# Substitutions in a minibinder against a DUF4911 protein

The target is the DUF4911 domain-containing protein from a Cloacimonadota bacterium.

Target sequence: MKNQSATFRIYTEDTNKGKIEEIISRYFDGFTIYKAEGFWRLQKEKTLIIEILGESDIVTKINSAAREIKSANNQEAVIVQKIKNNNWLI

Starting binder: EEIEKLFAEYLSQNKAETPEEAAELVLKALSSLNGDTGIKVEKDGNTYRFKIYLGGKKYYLIFTFEDNDIDVYFSVDDDDEEIYIFLKRS

The two are predicted to dock like this:
Amino acid sequence: MKNQSATFRIYTEDTNKGKIEEIISRYFDGFTIYKAEGFWRLQKEKTLIIEILGESDIVTKINSAAREIKSANNQEAVIVQKIKNNNWLI
Amino acid sequence: EEIEKLFAEYLSQNKAETPEEAAELVLKALSSLNGDTGIKVEKDGNTYRFKIYLGGKKYYLIFTFEDNDIDVYFSVDDDDEEIYIFLKRS
């Protein structure tokens, strides 16, 4: 009951990808990075989506990584999405 | 979904500089929606918690005003998604 899995996605600017990978690697052993193109109001933005699978309680660690990326890239915003999973591998 | 999109757009465009500004933005956004609405606001130091009742659903919105960041948490009761937004404070 207490071990609820979740999917976490960190949405950040596609800037200094090497540094972002270095930061994320210090927090997590496994992750997937997607390149995406987002539209935010009047501007087209290049975005990286960093996906990490884990237990629901790692959100604090996820958020620490997100804050470090935001600071290192001097970004206006970084978004974390947590999706609780009810499905298991079968 | 529509309320989540509204809040994200509002925060990214009309960055609130103070807790009072955040509260006004939330109330303004809600006043544009039809139907029975309810709001409970709790202030705890630098944190503002909004419990919003709209369309038979309960929404949680939490703003924390840090020195360099505004941390926003958003979720919907009976939903498996949670959103964290880390905004640069001007």

All structures and changes in binding described here are computed predictions, not measurements.

1. What happens when the starting binder, our first parent, takes Ala8Leu in helix 1 and Glu82Ile in strand 5? Predicted affinity is lower. Leu8 meets target Trp40 as alanine does, and Ile82 keeps the backbone hydrogen bond to target Lys82. Isoleucine has no charge, however, so the salt bridge to target Lys84 disappears, and binder Ile83 also leaves target Gln81. The lost bridge is a plausible cause, though neither substitution is tested alone.

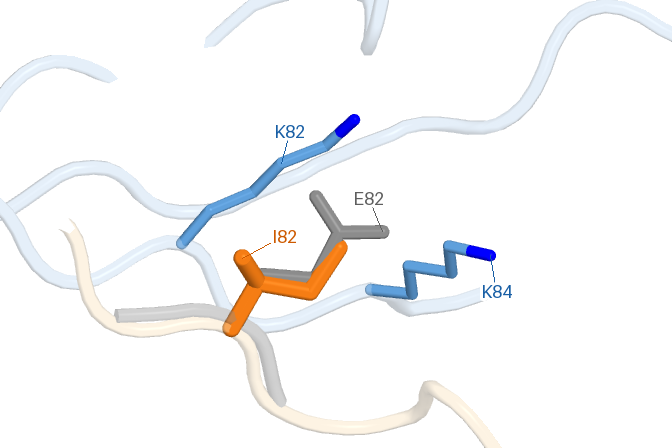
Glu82Ile beside target Lys82 and Lys84, with the old side chain gray, the new one orange and target residues blue. These views use one predicted model apiece and draw its polar contacts as dashes; the discussion ignores those that don't recur across predictions.

2. How does Glu82Tyr fare on its own? It scores far below the parent, and the binder can no longer be placed reliably. Tyrosine, like isoleucine, cannot form a salt bridge with target Lys84, which suggests that this spot beside two lysines favors an acid.

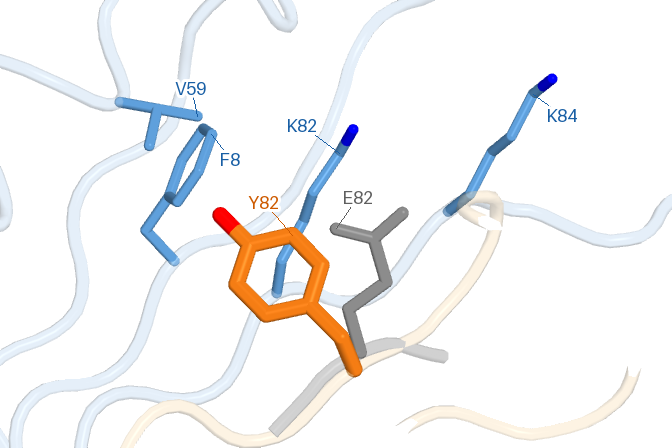
Glu82Tyr with target Phe8, Val59, Lys82 and Lys84.

3. What about Phe86Tyr and Lys88Tyr, farther along strand 5? Predicted affinity falls sharply, and no dependable complex emerges. The parent's Phe86 nestles among target Asn63, Ala66, Arg67, Lys70 and Val80, where an added hydroxyl may be hard to accommodate. Its Lys88 hydrogen-bonds to target Asn74 and lies against Glu76, a natural partner for a positive charge. Either substitution could be responsible.

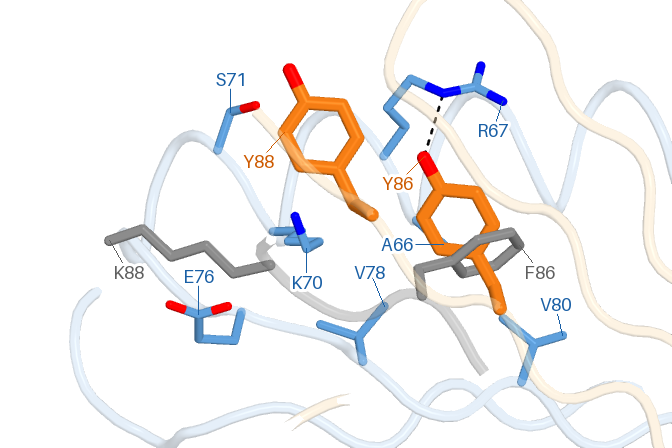
Phe86Tyr and Lys88Tyr with target Ala66, Arg67, Lys70, Glu76 and Val80.

4. What follows from Asp71Tyr in strand 4 together with Ile85Trp in strand 5? The variant scores far below the parent, with its placement uncertain. Tyrosine removes the charge that pairs with target Arg67, while tryptophan puts a much larger group where Ile85 rests on target Ile79. Lost attraction, crowding or both could explain the drop.

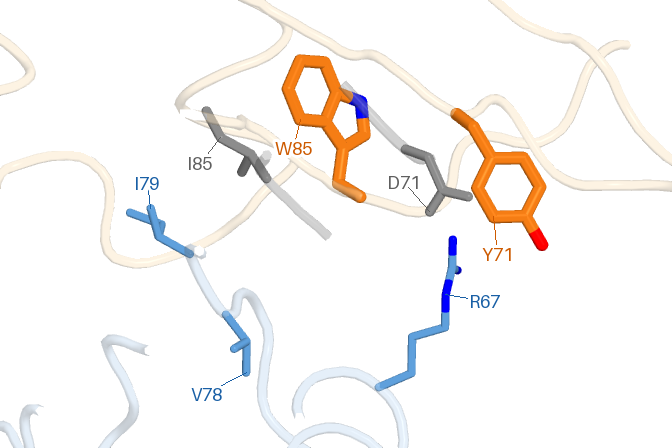
Ile85Trp and Asp71Tyr, overlaid on the parent's pose, with target Arg67, Val78 and Ile79.

5. What does Ser12Ile do in helix 1? Predicted affinity is higher, and this variant becomes the parent. Serine has no lasting contact with the target, whereas isoleucine reaches target Ile79, probably burying nonpolar surface on both sides. Binder Lys5 and Glu9 also gain contact with target Trp40, and Glu9 hydrogen-bonds to the backbone of target Arg41, suggesting a better seated helix.

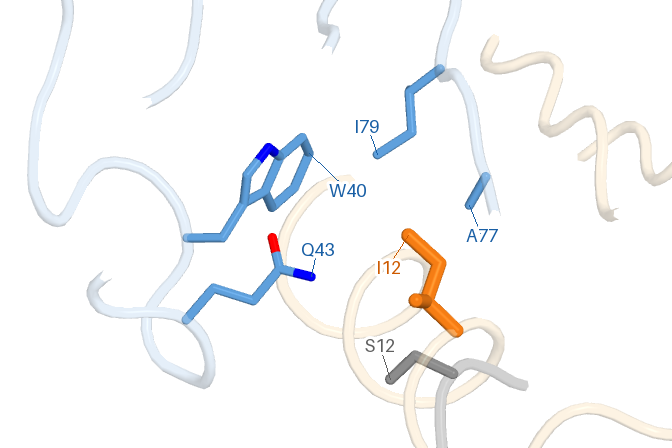
Ser12Ile with target Trp40, Gln43, Ala77 and Ile79.

6. How does strand 5 respond to Glu81Lys and Leu87Val? The pair scores far below the parent. Glu81 hydrogen-bonds to target Gln81, but lysine only grazes that region and brings positive charge near target Lys82. The shorter Val87 scarcely reaches target Ala77, on which leucine rests. Helix 1 also loses contacts, including that of Ile12 with target Ile79, so the cost may be spread across the interface.

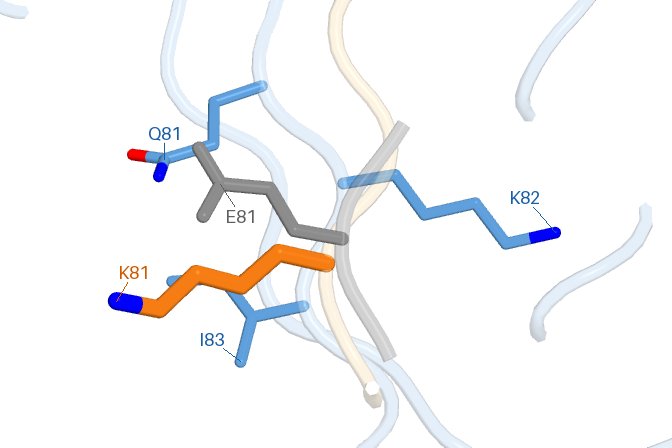
Glu81Lys with target Gln81, Lys82 and Ile83.

7. And if helix 1 carries Glu9Phe? Predicted affinity is lower. Glutamate lies along target Trp40, Arg41 and Leu42 and hydrogen-bonds to the Arg41 backbone. Phenylalanine meets target Ile79 instead, and binder Lys5 and Ala8 lose target Trp40. The new hydrophobic contact apparently does not repay the loss of this target loop.

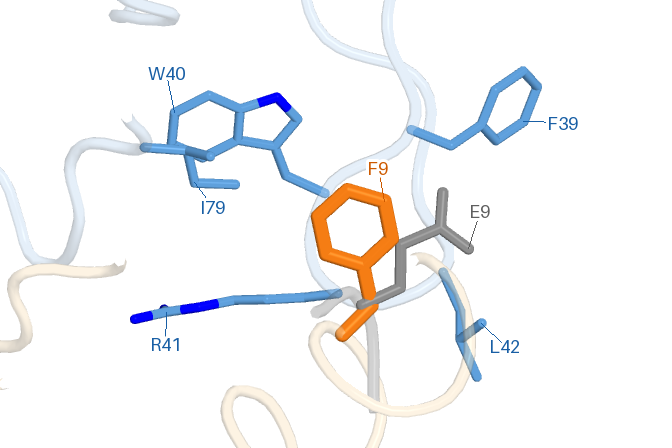
Glu9Phe with target Trp40, Arg41, Leu42 and Ile79.

8. Where do Glu1Ser at the N-terminus and Lys5Leu in helix 1 leave the design? It scores above the parent, and both substitutions are carried forward. Position 1 only brushes target Gln81 before and after. Lys5 contacts target Phe39 and Trp40, whereas leucine settles among Tyr11, Trp40 and Gln81, although binder Ala8 loses Trp40. A nonpolar side chain beside aromatic rings is the likelier source of the gain, but the two substitutions are not separated.

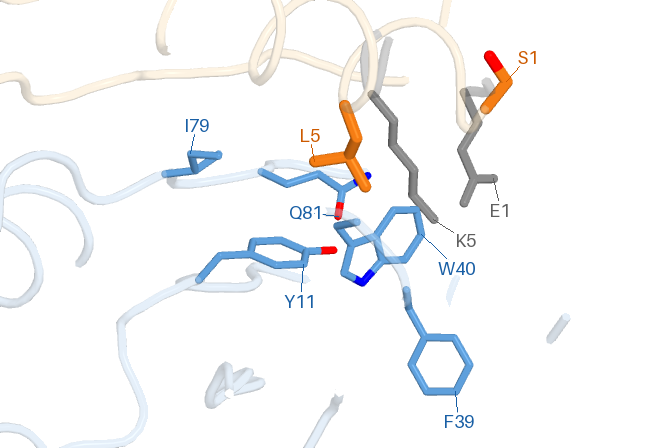
Lys5Leu and Glu1Ser with target Tyr11, Phe39, Trp40 and Gln81.

9. What comes of Glu2Ala in helix 1 with Leu87Glu in strand 5? Predicted affinity is much lower. Position 2 has no stable target contact in either form, and Glu87 still meets target Ala77, but binder Leu5 loses target Tyr11, Trp40 and Gln81. An acid may sit poorly beside target Ala77 and Glu76, though the contacts do not explain why Leu5 lets go.

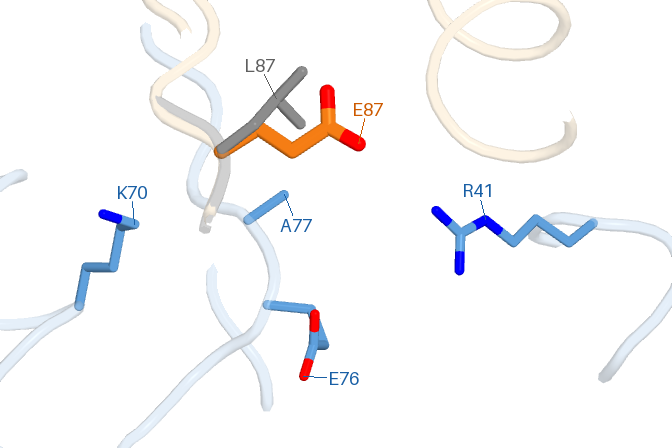
Leu87Glu with target Arg41, Lys70, Glu76 and Ala77.

10. What if Ser1Asp accompanies Phe86Arg? The result scores far below the parent and has no reliable bound arrangement. Ser1 hardly engages the target, so suspicion falls on position 86. Arginine there replaces a well-enclosed ring with a positive charge next to target Arg67 and Lys70, where repulsion is expected.

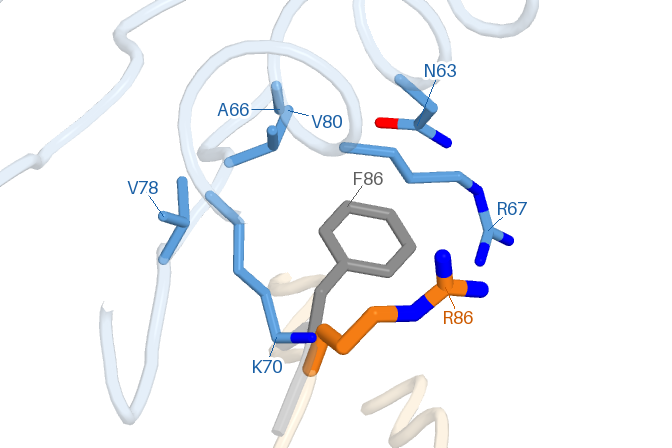
Phe86Arg, overlaid on the parent's pose, with target Asn63, Ala66, Arg67, Lys70 and Val80.

11. How do Asp80Glu, in the loop before strand 5, and Leu87Ile compare with the parent? Predicted affinity is about the same, and the parent stays. Glu80 keeps the backbone hydrogen bond to target Lys84 and adds packing there, while Ile87 only skims target Ala77. Elsewhere, binder Asp69 gains a salt bridge to target Arg67, and binder Phe86 loses target Ala66 and Val80. These and other shifts appear to cancel.

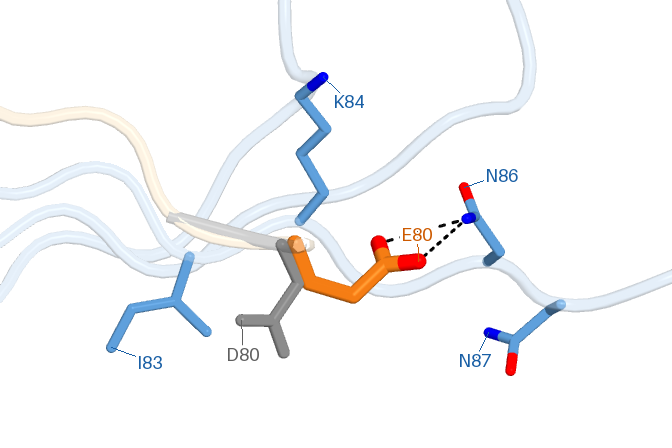
Asp80Glu with target Ile83, Lys84, Asn86 and Asn87.

12. What happens when Phe86Arg is paired with the loop substitution Asp79Tyr? Predicted affinity drops steeply, and the complex cannot be modelled with confidence. Asp79 has no persistent target contact to lose, whereas Phe86 fills the space between the target's helix and strand. The same outcome with different companions points to Arg86, though it is never tested alone.

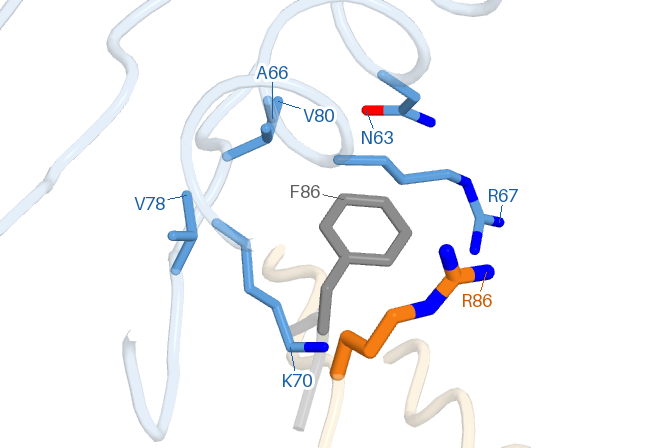
Phe86Arg, superimposed on the parent's pose, with target Ala66, Arg67, Lys70, Val78 and Val80.

13. What does Glu81Leu do by itself? It scores below the parent. Glutamate hydrogen-bonds to target Gln81 and touches Ile83, while leucine simply leans on Gln81. Since the lysine in trial 6 also loses that bond, a hydrogen-bond acceptor seems useful here.

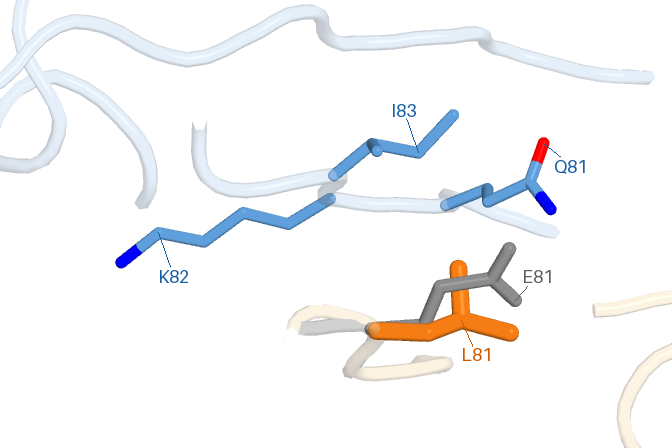
Glu81Leu with target Gln81, Lys82 and Ile83.

14. How about Tyr84Glu, in the middle of strand 5? Predicted affinity is far lower, with no trustworthy placement of the binder. Tyrosine covers target Val59, Asn63 and Val80 while its backbone pairs with Val80. Glutamate could make the same backbone bond, so the likely problem is trading a broad ring for a charge on a largely nonpolar patch.

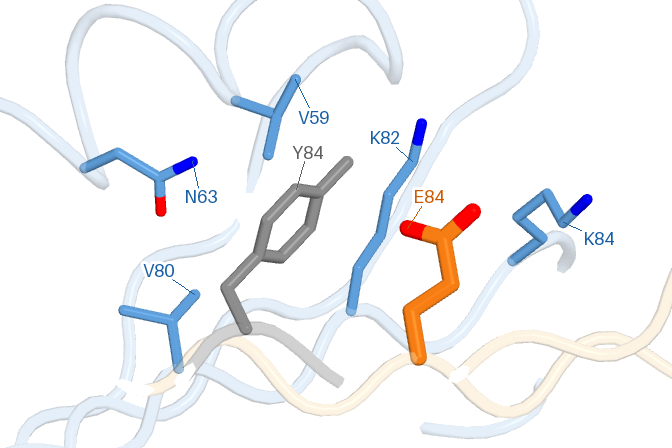
Tyr84Glu, overlaid on the parent's pose, with target Val59, Asn63 and Val80.

15. What is the effect of combining Glu9Leu and Leu87Val? Together they score far below the parent. In this parent, Glu9 touches target Trp40 and forms a salt bridge with Arg41, whereas leucine merely grazes Ile79. Val87 again falls short of target Ala77, and binder Leu5 loses its target partners. The changes echo trials 6 and 7, so both substitutions may contribute.

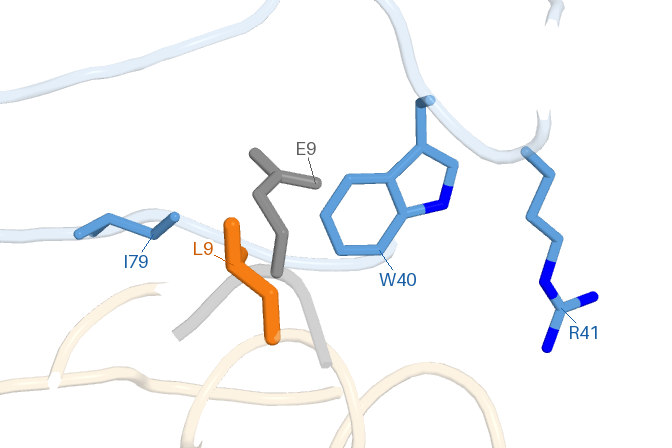
Glu9Leu with target Trp40, Arg41 and Ile79.

16. How do Asp80Asn in the loop and Ile85Val in strand 5 fare? Predicted affinity is higher, and both are kept. Asn80 retains the backbone pairing with target Lys84 and adds a hydrogen bond to that residue's backbone, a role suited to an amide that can both donate and accept. The parent's Ile85 only brushes target Val78, whereas Val85 sits against target Ile79, as binder Ala8 now does too. The smaller side chain may allow a closer fit, but the gain cannot be assigned to either substitution alone.

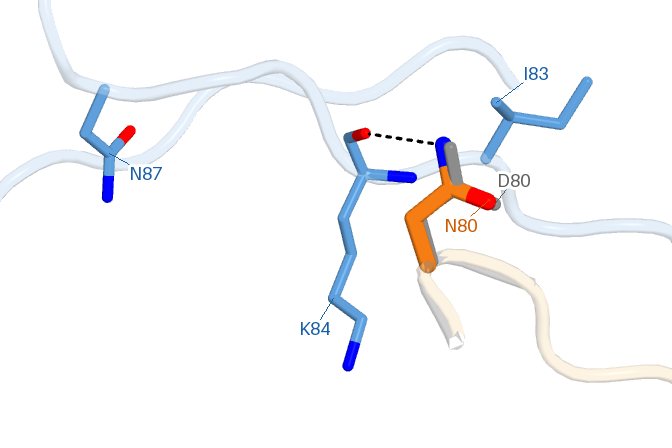
Asp80Asn with target Ile83, Lys84 and Asn87.

The best design comes from trial 16 and carries Glu1Ser, Lys5Leu, Ser12Ile, Asp80Asn and Ile85Val. Its predicted affinity is far higher than that of the starting binder, and its interface is modelled with confidence.

Final binder: SEIELLFAEYLIQNKAETPEEAAELVLKALSSLNGDTGIKVEKDGNTYRFKIYLGGKKYYLIFTFEDNDIDVYFSVDDDNEEIYVFLKRS

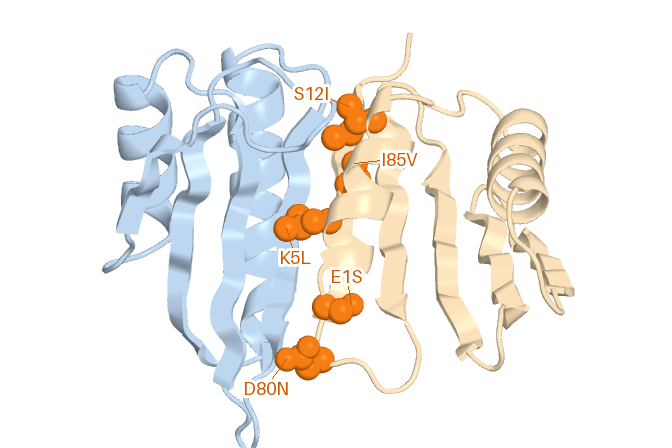
The final complex, with the target pale blue, the binder pale orange and side chains that differ from the start as orange spheres.

So what does this target want from a binder? The predictions favor a strand that pairs with the target's own, through backbone hydrogen bonds from binder positions 80, 82, 84, 86 and 88 to target Lys84, Lys82, Val80, Val78 and Glu76. Along it, they favor the rings of Tyr84 and Phe86 against the target's helix, an acid at 82 and a hydrogen-bond acceptor at 81. The best design also has an amide at 80, a compact valine at 85, leucine at 87 and lysine at 88. Its Lys15, Asp69 and Asp71 form salt bridges with target Glu76, Lys70 and Arg67, respectively.

On helix 1, the predictions favor aliphatic side chains at 12, facing target Ala77 and Ile79, and probably at 5, facing target Tyr11 and Gln81. Glu9 is preferred to the hydrophobic replacements tried, although it is not among the final model's contacts. The predictions argue against a charge at 84 or 86 and against nonpolar or aromatic replacements for the glutamates at 9, 81 and 82. Less certainly, because the evidence comes from paired substitutions, they also disfavor tryptophan at 85, valine or glutamate at 87, and tyrosine at 71, 86 or 88.